Target, coatomer subunit zeta from Hexamita inflata: MQQISAVWLKTASKTLYFNKFNEKFNLDQYNKFTASTQLQVQYFKDIVVSKKIDDLSLFVFGDKDANELVLINALTTIETGLFYVLEDNVTEETVMTNYMIVSATMTEIVDNGYLLTEEVPEVFQKVAEAGIVNSVMGGVKFLAKTILQ

Starting binder, a 77-residue minibinder: STPEEQRRLLVRIGEVALEIWRKTERGEDADELVAQLKRLMRRVDNPLLRKVVMNVINMLQDGFLTGEEIVIIFATQ

The predicted pose of the binder on its target:
Amino acid sequence: MQQISAVWLKTASKTLYFNKFNEKFNLDQYNKFTASTQLQVQYFKDIVVSKKIDDLSLFVFGDKDANELVLINALTTIETGLFYVLEDNVTEETVMTNYMIVSATMTEIVDNGYLLTEEVPEVFQKVAEAGIVNSVMGGVKFLAKTILQ
Amino acid sequence: STPEEQRRLLVRIGEVALEIWRKTERGEDADELVAQLKRLMRRVDNPLLRKVVMNVINMLQDGFLTGEEIVIIFATQ
């Protein structure tokens, strides 16, 4: 059973990532929602789990019948994944500079409204297998190829 | 297909996506380019990469990403 309706990462003025899995989900009703540094669970038309990460706000939405624990686990796994691939520097700048790896990480964690895995190293392995690397890891990969020749 | 062929495919996808965005900004019809984009997307071998590229294109169409950002995102992959 699909638990997650959408995932949303934003700054105060810009959506950085949005992926919707439930066609009935309407993002417009949440444009004034804010996140705090503590994880919040709010009950509106949807169940809204949110957390602020520096200047970013991360949201995971489920319909009214969703399991809150799944939504919470999805958010915390995504947060862990972002810190993992951005080497503990999670900001608008690092997200946009490393957009493909950020998007791939979030997309592999929550797929078609399902929390696929809570194992971030497995997510990173899948992202790497797709040939997706951040700008820092791309430089390391290039040096490794050069040395091993 | 080879990894090099897949990389060239992503560049082509980005070019077509950017042209769709430019036509949309000018109020022009982009239906043929959208069909071309869908055909190119089917040639992306890796399922995760395909999902990521499709979502980036969706975000462009929804106005969450700009054409300039798409160029940056796809050009250095």

The site spans a helical face of the target, including Tyr99, Met100 and Asp111, a strand from Leu16 to Asn19, and nearby loops. The binder meets it with its third and fourth helices and adjoining loops. All structures and outcomes here are model predictions, not experimental results. Each variant is built on and compared with the baseline, the best design so far.

## Positions 49 and 74

What happens to binding when the binder carries L49F+F74Y? It probably deteriorates sharply. Both residues keep their target partners, Ile132 and Met100 respectively, and both reach Val136, with Tyr74 also touching Val140. These added contacts do not explain the loss, and the starting design remains the baseline.

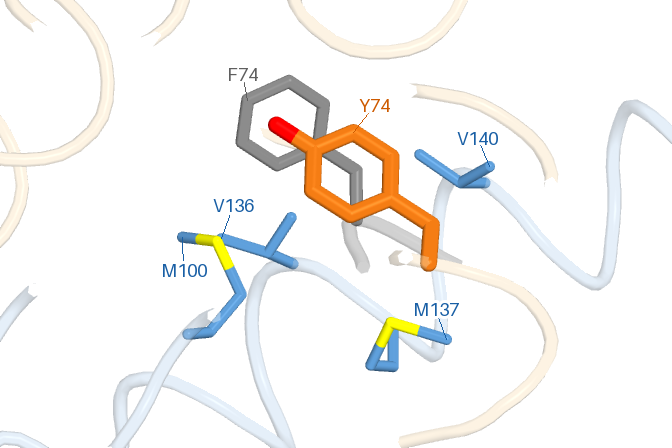
F74Y near target Met100, Val136 and Val140, with the old binder overlaid on the new pose (old side chain gray, new orange, target residues blue). Only one of the repeated predictions is pictured each time, with dashes for its possible hydrogen bonds; the description keeps to bonds found in a majority of the models.

## Positions 64, 69 and 77

With F64V+E69N+Q77N, is binding tightened or loosened? Loosened, the prediction suggests. Val64 loses the phenylalanine's contacts with target Phe18 and Leu27 and its backbone hydrogen bond to Lys14. Asn69 gives up the salt bridge to that lysine, Asn77 loses target Ile132, and the pose shifts. The shorter side chains may simply lack reach.

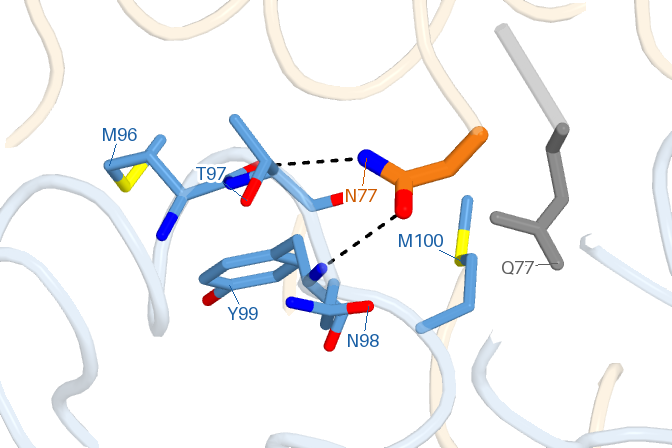
Q77N near target Met96, Tyr99 and Met100, with the old binder overlaid on the new pose.

## Positions 69 and 76

Is E69Q+T76S an upgrade? Yes, a predicted upgrade. Gln69 trades the salt bridge with target Lys14 for a hydrogen bond to the Thr15 backbone, still resting on Met96. Glutamine's amide can donate such a bond, as a carboxylate cannot. In a shifted pose, Ser76 bonds to the backbone of target Thr97, where threonine had no lasting contact. Either mutation may help, and both enter the baseline.

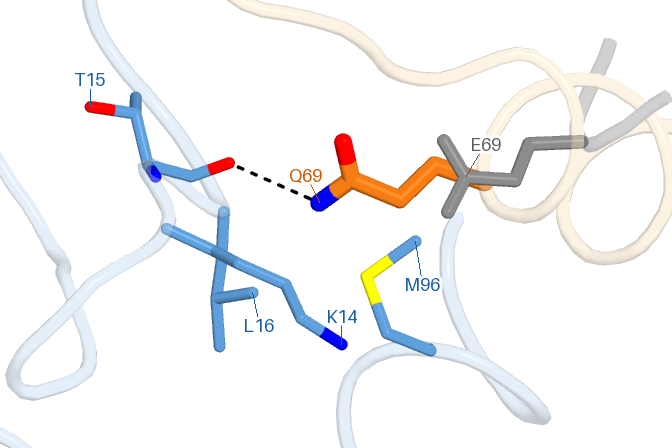
E69Q beside target Lys14, Thr15 and Met96.

## Positions 46, 59 and 77

Does N46L+M59I+Q77L sacrifice binding strength? Yes, a great deal, by prediction. Leu46 cannot make the asparagine's hydrogen bond to the backbone of target Ala130, a plausible cost. Ile59 keeps target Tyr17 and Phe18, while Leu77 swaps Ser135 for Met100. The pose shifts, and binder Phe74 comes off that methionine.

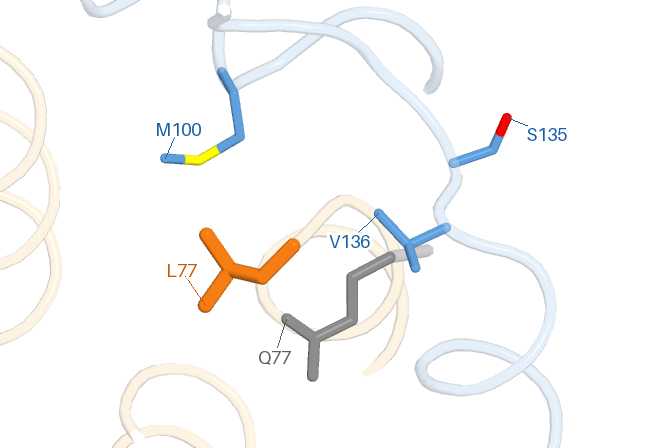
Q77L with target Met100, Ser135 and Val136.

## Positions 56 and 76

Is the V56H+S76T version a better binder than the baseline? No, it is predicted to be much poorer. His56 keeps target Tyr99, adds Met100 and hydrogen-bonds to Ser103, but the pose shifts and Thr76 loses the serine's bond to target Thr97. A polar ring may sit badly between those greasy side chains, though the reversion at 76 could also be responsible.

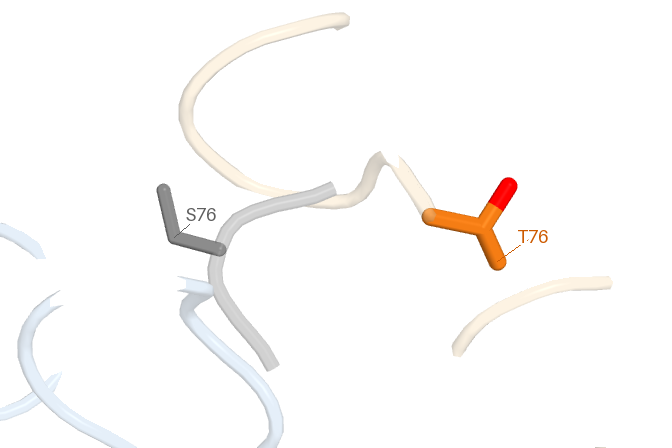
S76T, with the old binder overlaid on the new pose and no target residue near enough to draw.

## Positions 49, 52 and 74

How does binding respond to L49I+V52L+F74V? It probably weakens greatly. Ile49 still meets target Ile132, and Leu52 adds Met100 and Thr107, but Val74 loses the phenylalanine's hold on Met100. Binder Leu48 also leaves target Ala104 and Thr107, so the larger Leu52 may be crowding its neighbor.

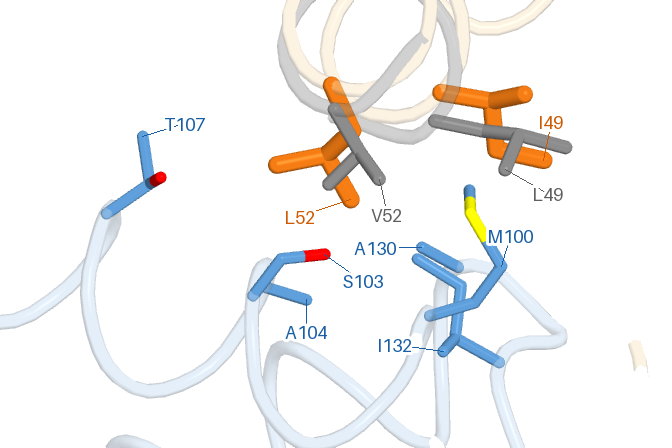
V52L and L49I among target Met100, Ser103, Ala104, Thr107 and Ile132.

## Positions 48, 51 and 72

Does L48A+K51E+I72L tighten or loosen binding? It loosens it considerably, going by the model. Leu48 lay among target Ala104, Thr107, Glu108, Val127 and Ile132, whereas alanine only grazes the edge of that patch. Glu51 replaces a salt bridge to target Asp111 with like charges side by side, and Leu72 loses target Thr97. Lost packing and repulsion both seem likely costs.

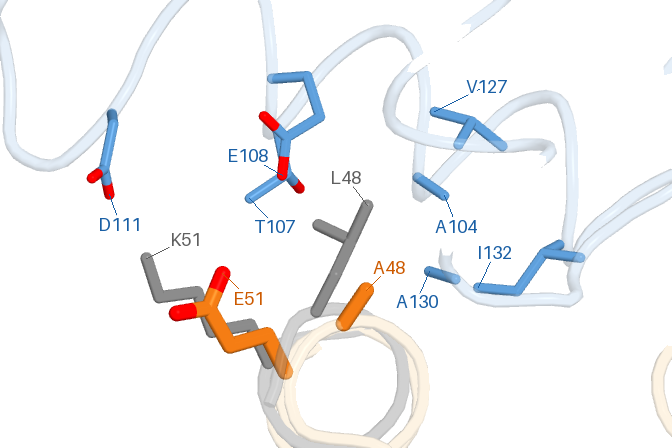
L48A and K51E facing target Ala104, Thr107, Glu108, Asp111 and Ile132.

## Positions 46 and 69

Would N46H+Q69E be an upgrade? No, a predicted downgrade. His46 touches target Ala130 without bonding to its backbone. Glu69 regains the salt bridge with target Lys14 but drops the bond to Thr15. Perhaps backbone hydrogen bonds are worth more here than that charge pair.

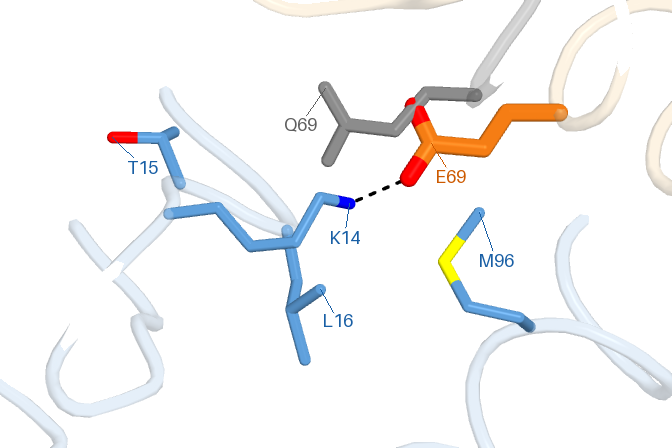
Q69E next to target Lys14, Thr15 and Met96.

## Positions 3, 74 and 77

Does P3A+F74A+Q77D cost binding strength? Yes, the computed loss is large. Position 3, in the binder's first helix, has no stable target contact either way. Ala74 loses target Met100 and Asp77 loses Ser135, neither finding a new partner. The binder's end probably grips less well without its aromatic ring.

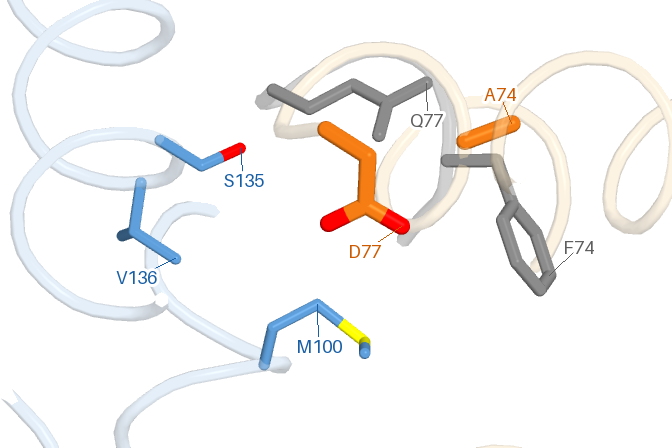
Q77D and F74A near target Met100, Ser135 and Val136.

## Positions 55 and 77

Does the N55L+Q77L version bind better than the baseline? No, far worse, according to the prediction. Leu55 lies against target Tyr17 and Asn19 but forfeits the hydrogen bond to the Phe18 backbone. Leu77 again exchanges target Ser135 for Met100. Covering a strand's polar backbone without bonding to it may be expensive.

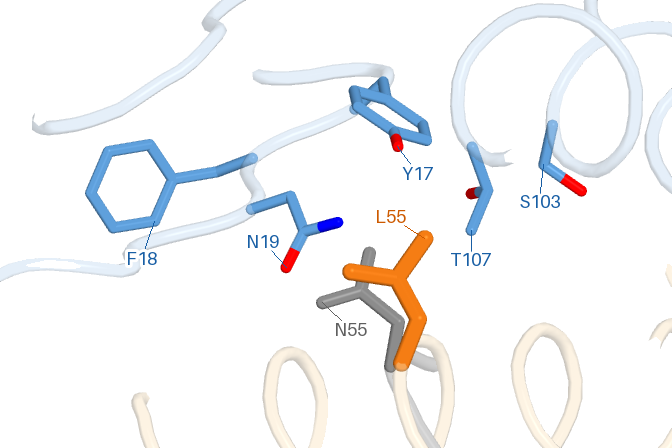
N55L beside target Tyr17, Phe18 and Asn19.

## Positions 48, 55 and 77

What does L48R+N55Y+Q77Y do to binding? It probably damages it badly. Arg48 forms a salt bridge with target Glu108, but leaves the hydrophobic patch and approaches the like-charged Lys126. Tyr55 retains a bond to the target's Phe18 backbone, and Tyr77 reaches Met100, Gly131 and Ile132. The pose shifts, and these gains apparently cannot repay the lost leucine packing.

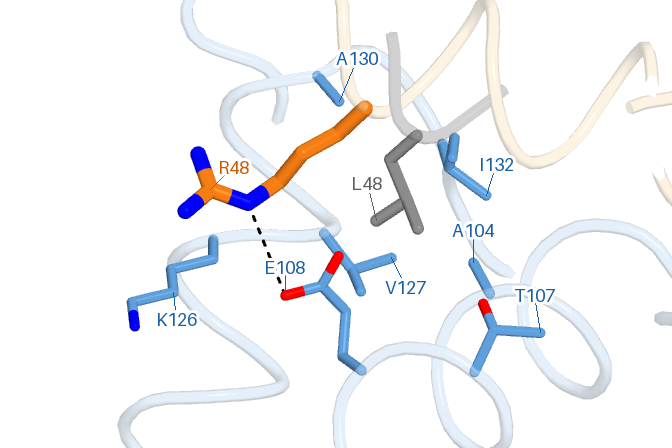
L48R among target Glu108, Lys126, Val127 and Ile132.

## Positions 44, 56 and 64

With V44I+V56I+F64L, is binding tighter or looser? Tighter, by the look of the prediction. Ile56 keeps target Tyr99 and adds Met100, as histidine did, but with a wholly nonpolar side chain that may suit them better. Leu64 preserves packing on target Thr15, Phe18 and Leu27, and loop position 44 makes no consistent target contact before or after. The credit cannot be divided, and all three join the baseline.

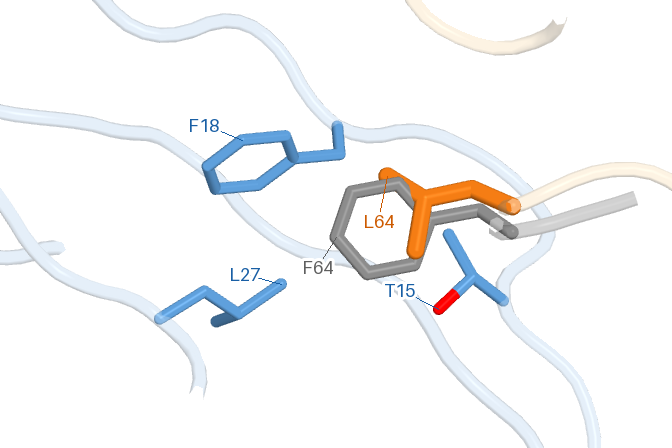
F64L against target Thr15, Phe18 and Leu27.

## Positions 48, 55 and 74

Is L48W+N55V+F74D an upgrade? No, a steep predicted downgrade. The model cannot place this binder reliably, so its contacts are unknown. Tryptophan may be too bulky for the leucine's patch, valine has no side-chain group to bond with target Phe18, and aspartate is an unlikely partner for target Met100.

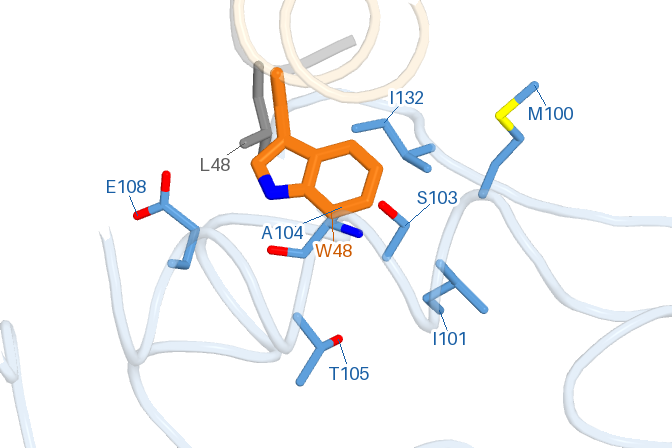
L48W near target Ala104, Glu108 and Ile132, with the variant overlaid on the earlier design's pose.

## Positions 46 and 59

Is binding strength sacrificed with N46L+M59L? Yes, it is expected to fall. Leu46 touches target Ala130 and Gly131 but lacks the backbone hydrogen bond, like every replacement tried there. Leu59 keeps target Phe18 and loses Tyr17, while binder Leu64 slips off target Leu27. Methionine's longer, flexible chain may fit the strand better.

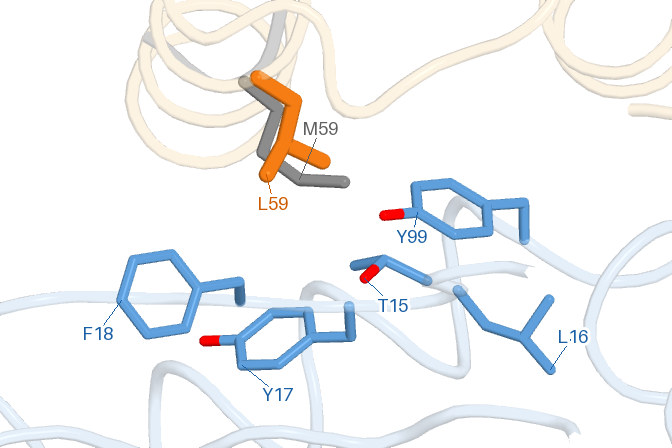
M59L alongside target Tyr17, Phe18 and Tyr99.

## Positions 69 and 72

Is the Q69E+I72R version the better binder? No, it is modelled as poorer than the baseline. Glu69 pairs with target Lys14 at the expense of the Thr15 bond. Arg72 keeps target Met96, pairs with Glu93 and hydrogen-bonds to Thr97, but binder Asn46 loses its bond to target Ala130. Salt bridges near solvent may gain too little to offset lost backbone bonds.

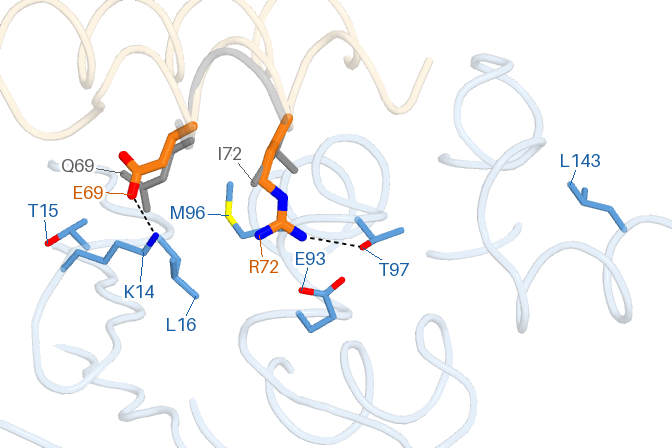
Q69E and I72R with target Lys14, Thr15, Glu93, Met96 and Thr97.

## Positions 48, 51 and 64

What happens to binding with L48I+K51E+L64I? It probably deteriorates. Ile48 exchanges target Val127 for Lys126, and Ile64 no longer reaches Leu27. Glu51 loses the salt bridge and sits near target Glu108 and Asp111. Repulsion is a likely contributor, and isoleucine's earlier branching may limit its reach.

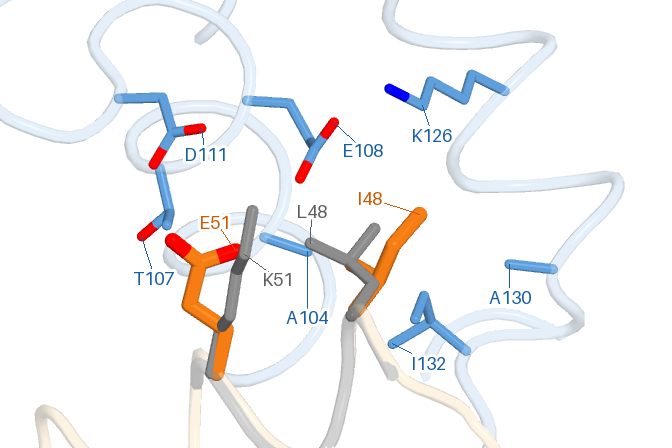
L48I and K51E near target Glu108, Asp111, Lys126 and Ile132.

## What the target wants

The best design overall carries V44I+V56I+F64L+E69Q+T76S. It has a confidently modelled interface and is predicted to bind better than the start.

Final binder: STPEEQRRLLVRIGEVALEIWRKTERGEDADELVAQLKRLMRRIDNPLLRKVVMNIINMLQDGLLTGEQIVIIFASQ

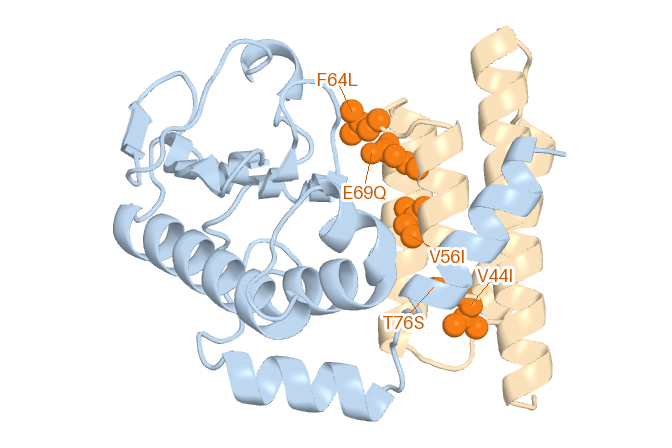
The final complex, with the target pale blue, the binder pale orange and side chains that differ from the start as orange spheres.

No mutation appears alone, so each preference is an inference. The predictions favor a closely fitted hydrophobic center: binder Leu48 against target Ala104, Val127 and Ile132, a compact Val52 over Ser103 and Ala104, and Ile56 and Phe74 on Met100. Toward the target's strand, they favor binder Met59 on Tyr17 and Phe18, and Leu64 reaching Leu27.

Around that center they favor neutral hydrogen-bonding groups, with binder Asn46, Asn55 and Gln69 bonding to the target backbone at Ala130, Phe18 and Thr15. Binder Ser76 may help too, though its final partner is target Asn134 rather than Thr97. Binder Lys51 supplies the positive charge that suits target Asp111.

The predictions disfavor an acid at binder position 51, shrinking or charging 48 and 74, and trading backbone hydrogen bonds for salt bridges or greasy contact. Extra bulk at 48, 52 or 74 also appears only in poorer variants: touching more of this target does not by itself improve predicted binding.